Biochemist: The target is a lipoprotein from Verrucomicrobiaceae, possibly just one domain: MKSLPLLALASLLLCSCSGTHSTIRDGYAYQMTEDQAGTLVDTVIRSNIVNDRMLPGSKLVASGYDRAMTDTQTYTATAVAVPRLNAYGFEVQHEGTMFNGPTKAKHIFATLNERAALVGPRVSVK

The starting binder is a nanobody, numbered sequentially along its chain: DVQLQESGGGLVQAGGSLRLSCAASGSILSSLVAGWWRQAPGKEREFVARIWDNSDIALADSVKGRFTISIDSAENTLALQMNRLKPEDTAVYYCFAFGYNVYWGQGTQVTVSS

Structure prediction before any mutation:
């Protein structure tokens, strides 16, 4: 029998999902040094990227990607200085065509904040 | 994969001492951060102490001068020496370690009476 319309629609939905991008952040920062903030973004990106697919970054910016066939998803974590509080907040940007991109970006962001809370006190950025 | 297991908890009188140990199945020295949290009944979890990069130590203000954190590389353990214990130190103590991945112990109960 030819596939059910529902199965065909489900296949199309899976195939028709195209690129997504967003920036994930909140209003918190964590007291730490610049080196500690840079190490956190680097290590969290590395811990979420298979086979060391790191991209060139900077002291406070780490990027890496996932690839599945022709689909690619890039994740960038940035430590954003809050000098008046001696603290760093975090942003995670993602861009690409993989369906799990938004969910993984949220996971990376949550991991960054969870680890930062083990390094220094949380402060509100206002 | 690293597994962490705490030991050394128990009941002690105020003013006493305990030494907690956290044994690791993988190398504790390869972790970026290793440390201790605690949670008393009905309270939020609380940072106790951590070692960053096997050298930079931070302690919560409430335990400075009483607690000491260290790594025993020969035994591959993280230790928390707790001296001059107070009833407010009563909690479940959890060890943690992270580098690329985060690992947690299951916790050990410390009860300080009086």
């Amino acid at each position: 029998m030819k596939s059910l319309p529902l199965l065909a629609l489900a296949s199309l939905l899976l195939c028709s999902c195209s690129g997504t991008h967003s920036t994930i952040r909140d209003g918190y920062a964590y007291q730490m040094t610049e080196d500690q903030a840079g190490t956190l973004v680097d290590t969290v990106i590395r811990s979420n990227i298979v086979n060391d697919r790191m991209l060139p970054g900077s002291k406070l910016v780490a990027s890496g990607y996932d690839r599945a066939m022709t689909d690619t998803q890039t994740y960038t974590a940035t430590a954003v200085a809050v000098p008046r509080l001696n603290a760093y907040g975090f942003e995670v940007q993602h861009e690409g065509t993989m369906f799990n991109g938004p969910t993984k970006a949220k996971h990376i962001f949550a991991t960054l904040n969870e680890r930062a809370a083990l390094v220094g006190p949380r402060v509100s950025v206002k | 994969d690293v597994q962490l297991q705490e030991s050394g908890g128990g009941l002690v009188q105020a003013g006493g001492s305990l030494r907690l140990s956290c044994a690791a199945s993988g190398s504790i020295l390869s972790s970026l951060v290793a440390g201790w949290w605690r949670q008393a009944p009905g309270k939020e979890r609380e940072f106790v102490a951590r070692i960053w990069d096997n050298s930079d130590i931070a302690l919560a203000d409430s335990v400075k001068g009483r607690f000491t954190i260290s790594i025993d590389s020969a035994e591959n353990t993280l230790a928390l020496q707790m001296n001059r214990l107070k009833p407010e130190d009563t909690a479940v103590y959890y060890c943690f370690a992270f580098g690329y991945n985060v690992y947690w112990g299951q916790g050990t109960q410390v009860t300080v009476s009086s």

Where do they meet?

Structural biologist: Mostly on helical target residues: Q36, T39, L40 and the stretch from E114 to V119, with strand residue Q31 and loop residues G120 and P121 nearby. The binder's W37, F47, F96, F98 and W104 gather around target L118, while its CDR2 meets Q36 and V119. All structures here, and every gain, loss or tie, are computational estimates rather than measurements.

Biochemist: What does V33L do in CDR1?

Structural biologist: Predicted binding is weaker. V33 only grazes target V119, whereas leucine packs against L118. Binder Y100 gains a hydrogen bond to the target's R46 backbone, but G99 loses its backbone bond to R115, so the larger residue may displace CDR3.

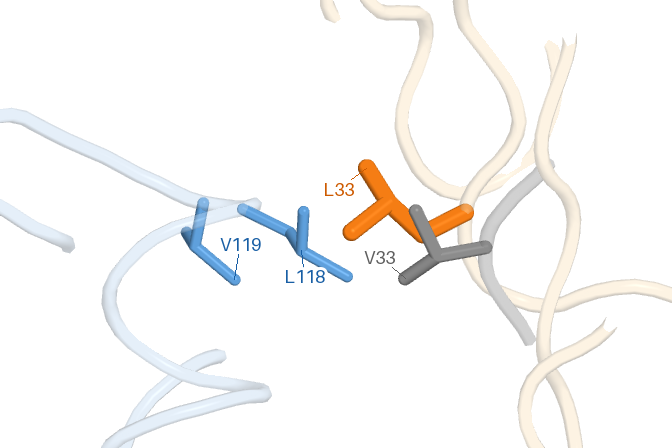
V33L beside target L118 and V119, with the old side chain gray, the new one orange and target residues blue. In every panel, a dashed line is a polar contact in that particular model; a bond that most other predictions lack is treated as absent in the text.

Biochemist: What about F98Y, N101K and V102I in CDR3?

Structural biologist: Predicted binding is much weaker, with no reliable pose. In the starting design, F98 lies against target L40, R115 and L118, V102 rests on R115, and N101 brushes S47 and R115. A hydroxyl or extra positive charge may fit poorly there, but the changes cannot be separated.

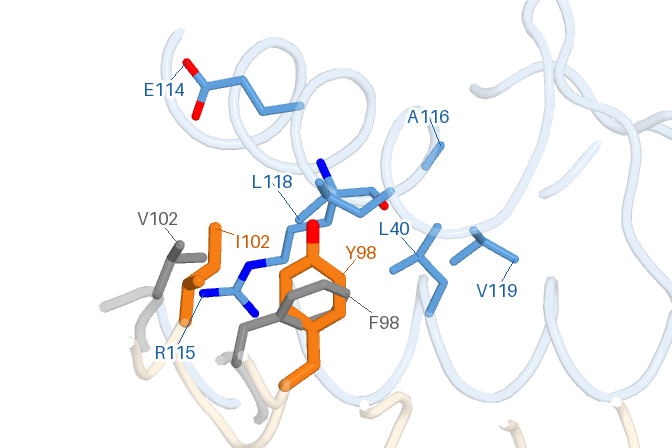
F98Y and V102I near target L40, R115 and L118.

Biochemist: And F98E with V102Q?

Structural biologist: That is computed to be strongly unfavorable, and the binder has no dependable placement. Both changes make hydrophobic contact residues polar, and glutamate would probably pay to shed water beside the target's leucines.

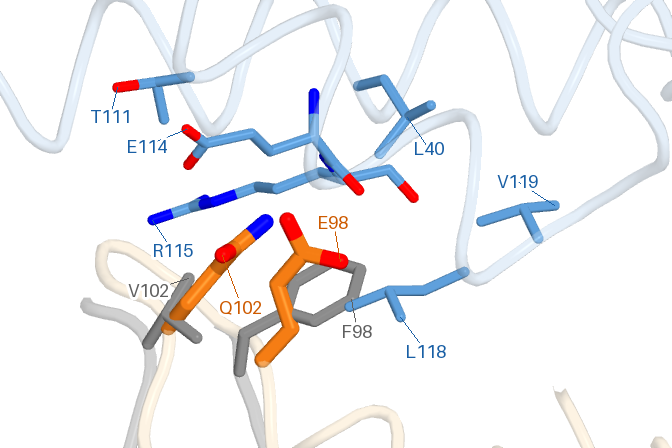
F98E and V102Q overlaid on the earlier pose, near target L40, R115 and L118.

Biochemist: How do V33I and R50V fare?

Structural biologist: Predicted binding is far weaker, and the pose is uncertain. V33 has little contact to lose, but R50 in CDR2 hydrogen-bonds to the backbone of target V119, which a valine side chain cannot do. Isoleucine may contribute too.

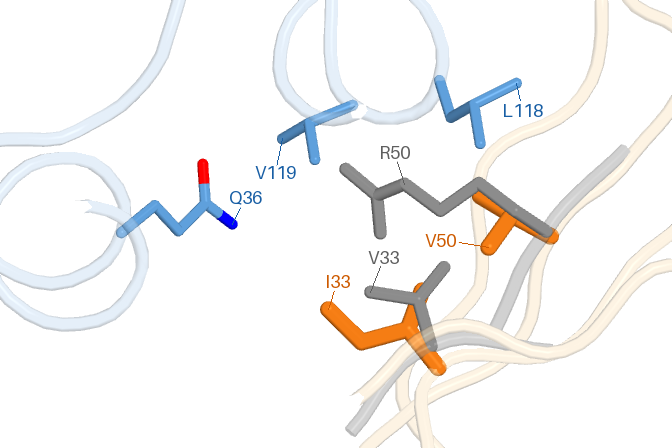
R50V and V33I overlaid on the earlier pose, near target Q36, L118 and V119.

Biochemist: What happens with L32N, F98I and Y100W?

Structural biologist: The combination is computed to be very unfavorable, yielding no trustworthy complex. It disturbs L32 on target T39, F98 in its hydrophobic patch, and Y100, which covers T43, R46 and S47 and bonds through its backbone to S47 and R115. Any of these could matter.

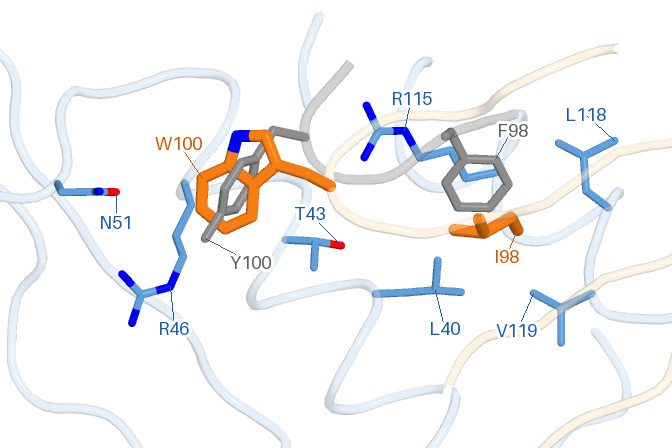
Y100W and F98I near target L40, T43, R46 and R115.

Biochemist: And L32V, W52Y and F96K?

Structural biologist: Again predicted binding is much weaker, without a settled pose. L32 and W52 share target T39, and W52 also spans Q36 and V119; both get smaller. Lysine replaces a ring against L118, and burying its charge could be costly.

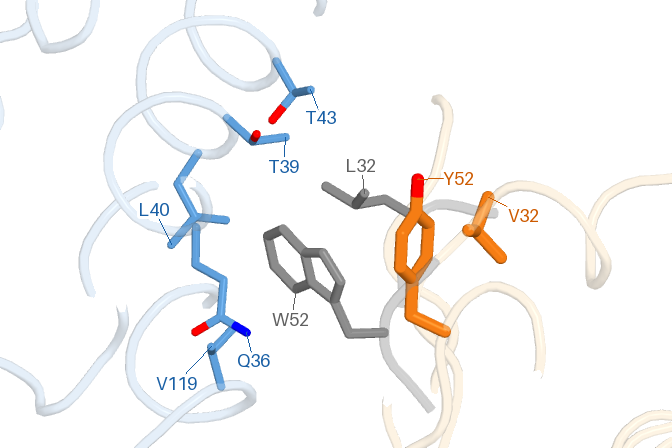
W52Y and L32V overlaid on the earlier pose, near target Q36, T39 and V119.

Biochemist: What does Y100D do alone?

Structural biologist: Predicted binding is stronger, making this the running best. Aspartate keeps the backbone hydrogen bond to target R115 but gives up tyrosine's contacts with T43, R46 and S47, and binder V102 stops packing on R115. The ring appears dispensable, though these losses do not explain the gain.

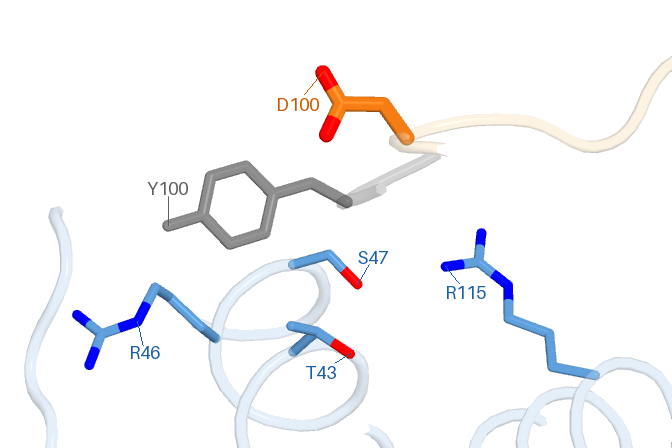
Y100D near target T43, R46, S47 and R115.

Biochemist: On that background, what about R50L?

Structural biologist: It is computed to be strongly unfavorable, leaving no credible pose. R50 both packs against target V119 and hydrogen-bonds to its backbone. Leucine offers only a hydrophobic surface, suggesting that the polar group matters.

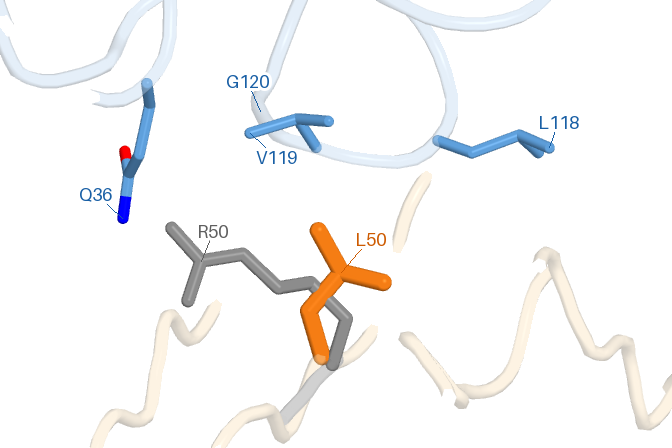
R50L overlaid on the earlier pose, near target Q36, V119 and G120.

Biochemist: And L32P, R50N and N101L together?

Structural biologist: Predicted binding is about unchanged, so the running best stays. Asparagine preserves both of R50's interactions with target V119, implying that positive charge is not essential. Proline packs on T43 where L32 skimmed T39, and position 101 still only brushes R115. Binder W37 loses its packing on A117, and F47 on L118 and G120.

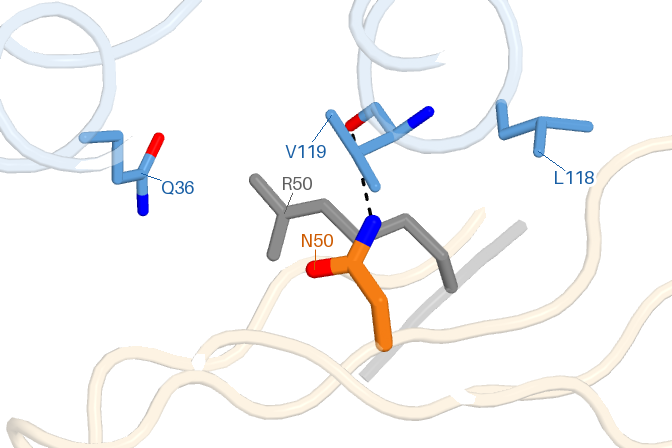
R50N near target Q36, L118 and V119.

Biochemist: How about R50K with F98I?

Structural biologist: Predicted binding is much weaker, and no clear pose emerges. Lysine keeps the charge but may miss the geometry for bonding to target V119. Isoleucine, branched near its backbone, might also fit poorly in F98's place against L40, R115 and L118.

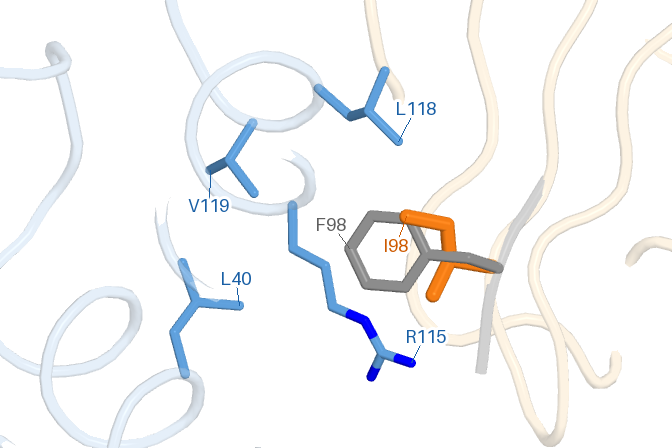
F98I overlaid on the earlier pose, near target L40, R115 and L118.

Biochemist: What do F98L and D100R do?

Structural biologist: The pair is computed to be favorable and becomes the running best. Leucine keeps only the packing on target R115, while R100 retains the backbone bond to it. Binder G99 loses its own bond to R115, and F47 leaves L118. The contacts do not account for the improvement, but opposite charges at 100 both appear in improved designs, which argues against a specific salt bridge.

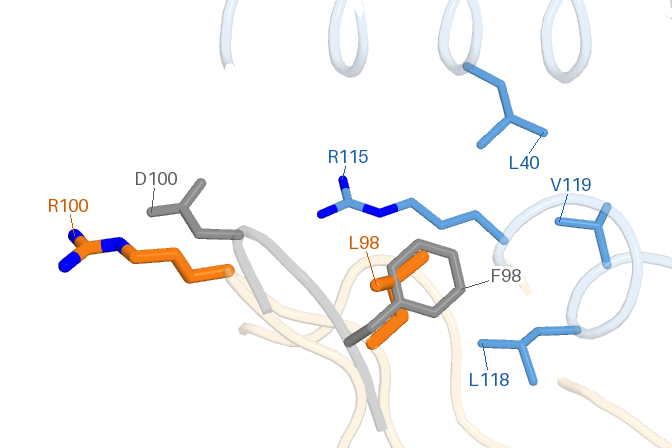
F98L and D100R near target L40, R115 and L118.

Biochemist: What about V102A?

Structural biologist: Predicted binding is weaker. In the running best, V102 packs against target L118, which alanine scarcely reaches. Binder L98 picks up contact with L118, apparently without making up for the missing bulk.

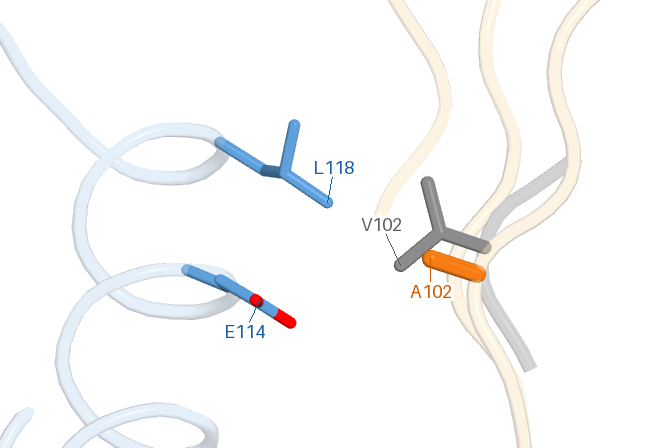
V102A near target E114 and L118.

Biochemist: And L32P, R50Y and L98R?

Structural biologist: They are computed to be highly unfavorable, with the placement unresolved. L32 packs on target T39 in the running best, but proline was tolerated earlier, so suspicion falls more on the others. Tyrosine may not reproduce R50's bond to V119, and arginine at 98 would put positive charge against target R115.

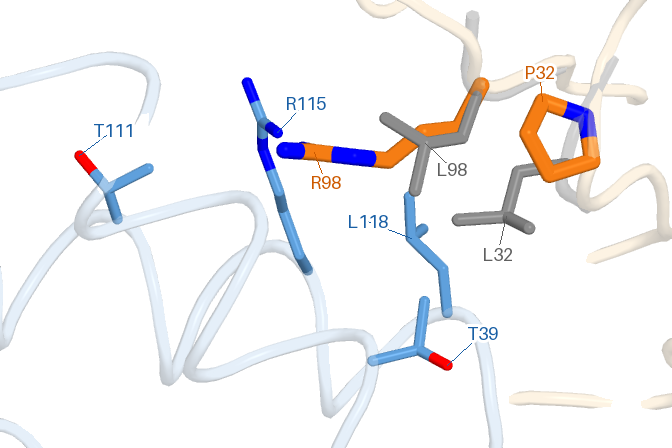
L98R and L32P overlaid on the earlier pose, near target T39, R115 and L118.

Biochemist: What comes of S31F, A58L and N101G?

Structural biologist: Predicted binding is stronger, and all three enter the running best. Binder position 31 has no consistent target contact before or after. In CDR2, A58 only grazes target V119, while leucine also lightly reaches Q31, G120 and P121. G101 now brushes R115, and V102 gains packing on E114. Broader coverage or a more flexible CDR3 could help, but neither is isolated.

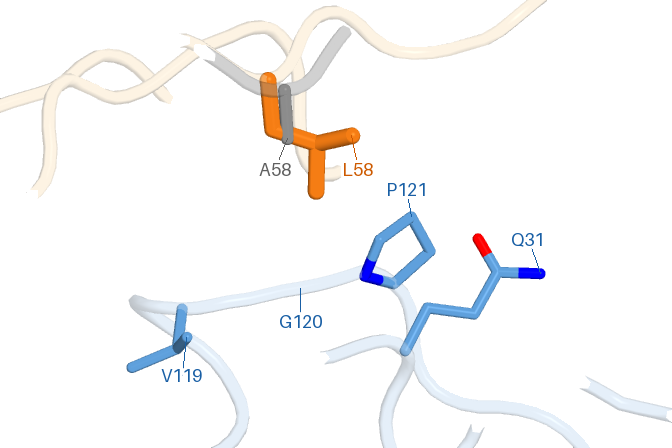
A58L near target Q31, V119, G120 and P121.

Biochemist: What does D56Y do in CDR2?

Structural biologist: Predicted binding is far weaker, with no convincing pose. D56 hydrogen-bonds to target Q36, and a bulky ring probably cannot place its hydroxyl where the short carboxylate sits.

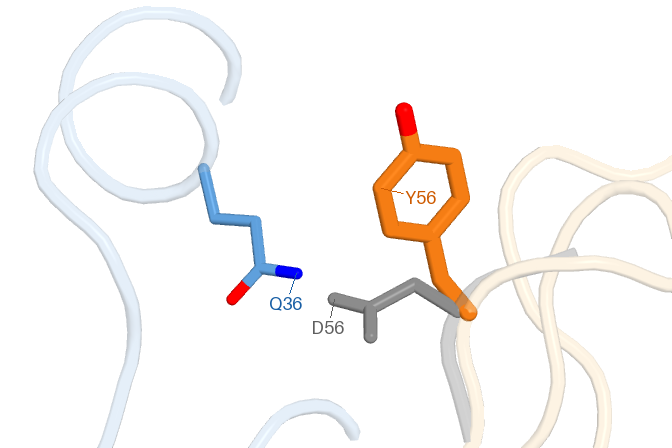
D56Y overlaid on the earlier pose, near target Q36.

Biochemist: And D56N, L58Y and L98V?

Structural biologist: These are computed to be very unfavorable, and the pose is again unreliable. Asparagine removes the charge facing target Q36, tyrosine enlarges a light contact around P121, and valine shortens the side chain resting on R115. Their shares are unknown.

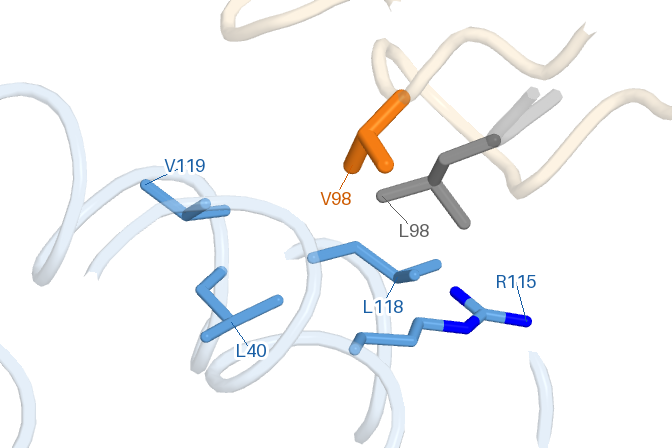
L98V near target L40, R115 and L118.

Biochemist: What about D56E, L98G and G101S?

Structural biologist: Predicted binding is much weaker, although a pose remains. Glutamate keeps the bond to target Q36 and serine still brushes R115, but glycine loses L98's packing on R115. Binder F47 also leaves V119, G120 and P121. Those losses seem to outweigh new contacts from binder L32 to T39, W37 to L118 and G99 to R115.

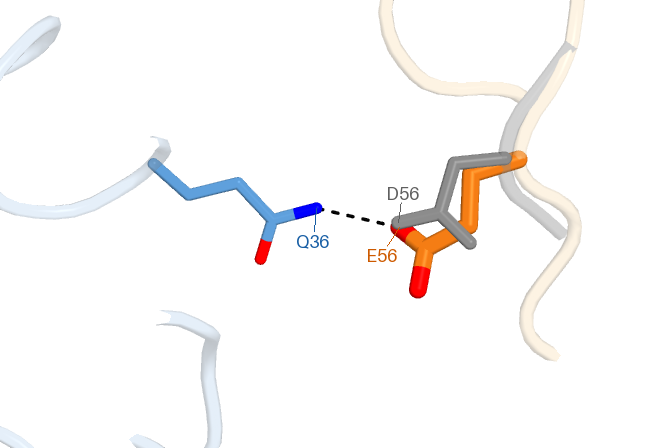
D56E beside target Q36.

Biochemist: Which design comes out best overall?

Structural biologist: The one carrying S31F, A58L, F98L, Y100R and N101G. Its predicted binding is much stronger than the start's, and its modelled interface is confident: DVQLQESGGGLVQAGGSLRLSCAASGSILSFLVAGWWRQAPGKEREFVARIWDNSDILLADSVKGRFTISIDSAENTLALQMNRLKPEDTAVYYCFALGRGVYWGQGTQVTVSS

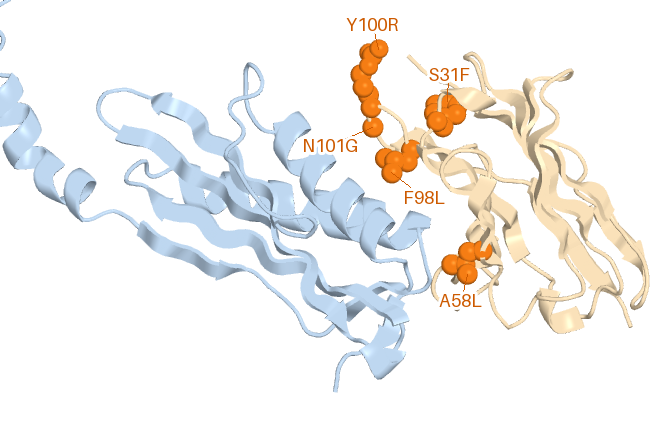
The whole final complex, with the target pale blue, the binder pale orange and side chains differing from the start as orange spheres.

Biochemist: So what does this target want from a binder?

Structural biologist: The predictions favor hydrophobic cover for target L118 from F96, V102 and W104, with W37 on A117, F47 along V119 to P121, and W52 across Q36, T39 and V119. They favor a side chain at binder 50 that bonds to the V119 backbone, as arginine or asparagine does, and aspartate at 56 facing Q36. Against target R115, leucine or phenylalanine suits binder 98, while 100 bonds through its backbone and accepts either charge.

They disfavor leucine at 33 or 50, tyrosine at 56 and alanine at 102, each tested alone. Charged, very small or beta-branched residues at 98 also look risky, though that evidence comes only from combined changes.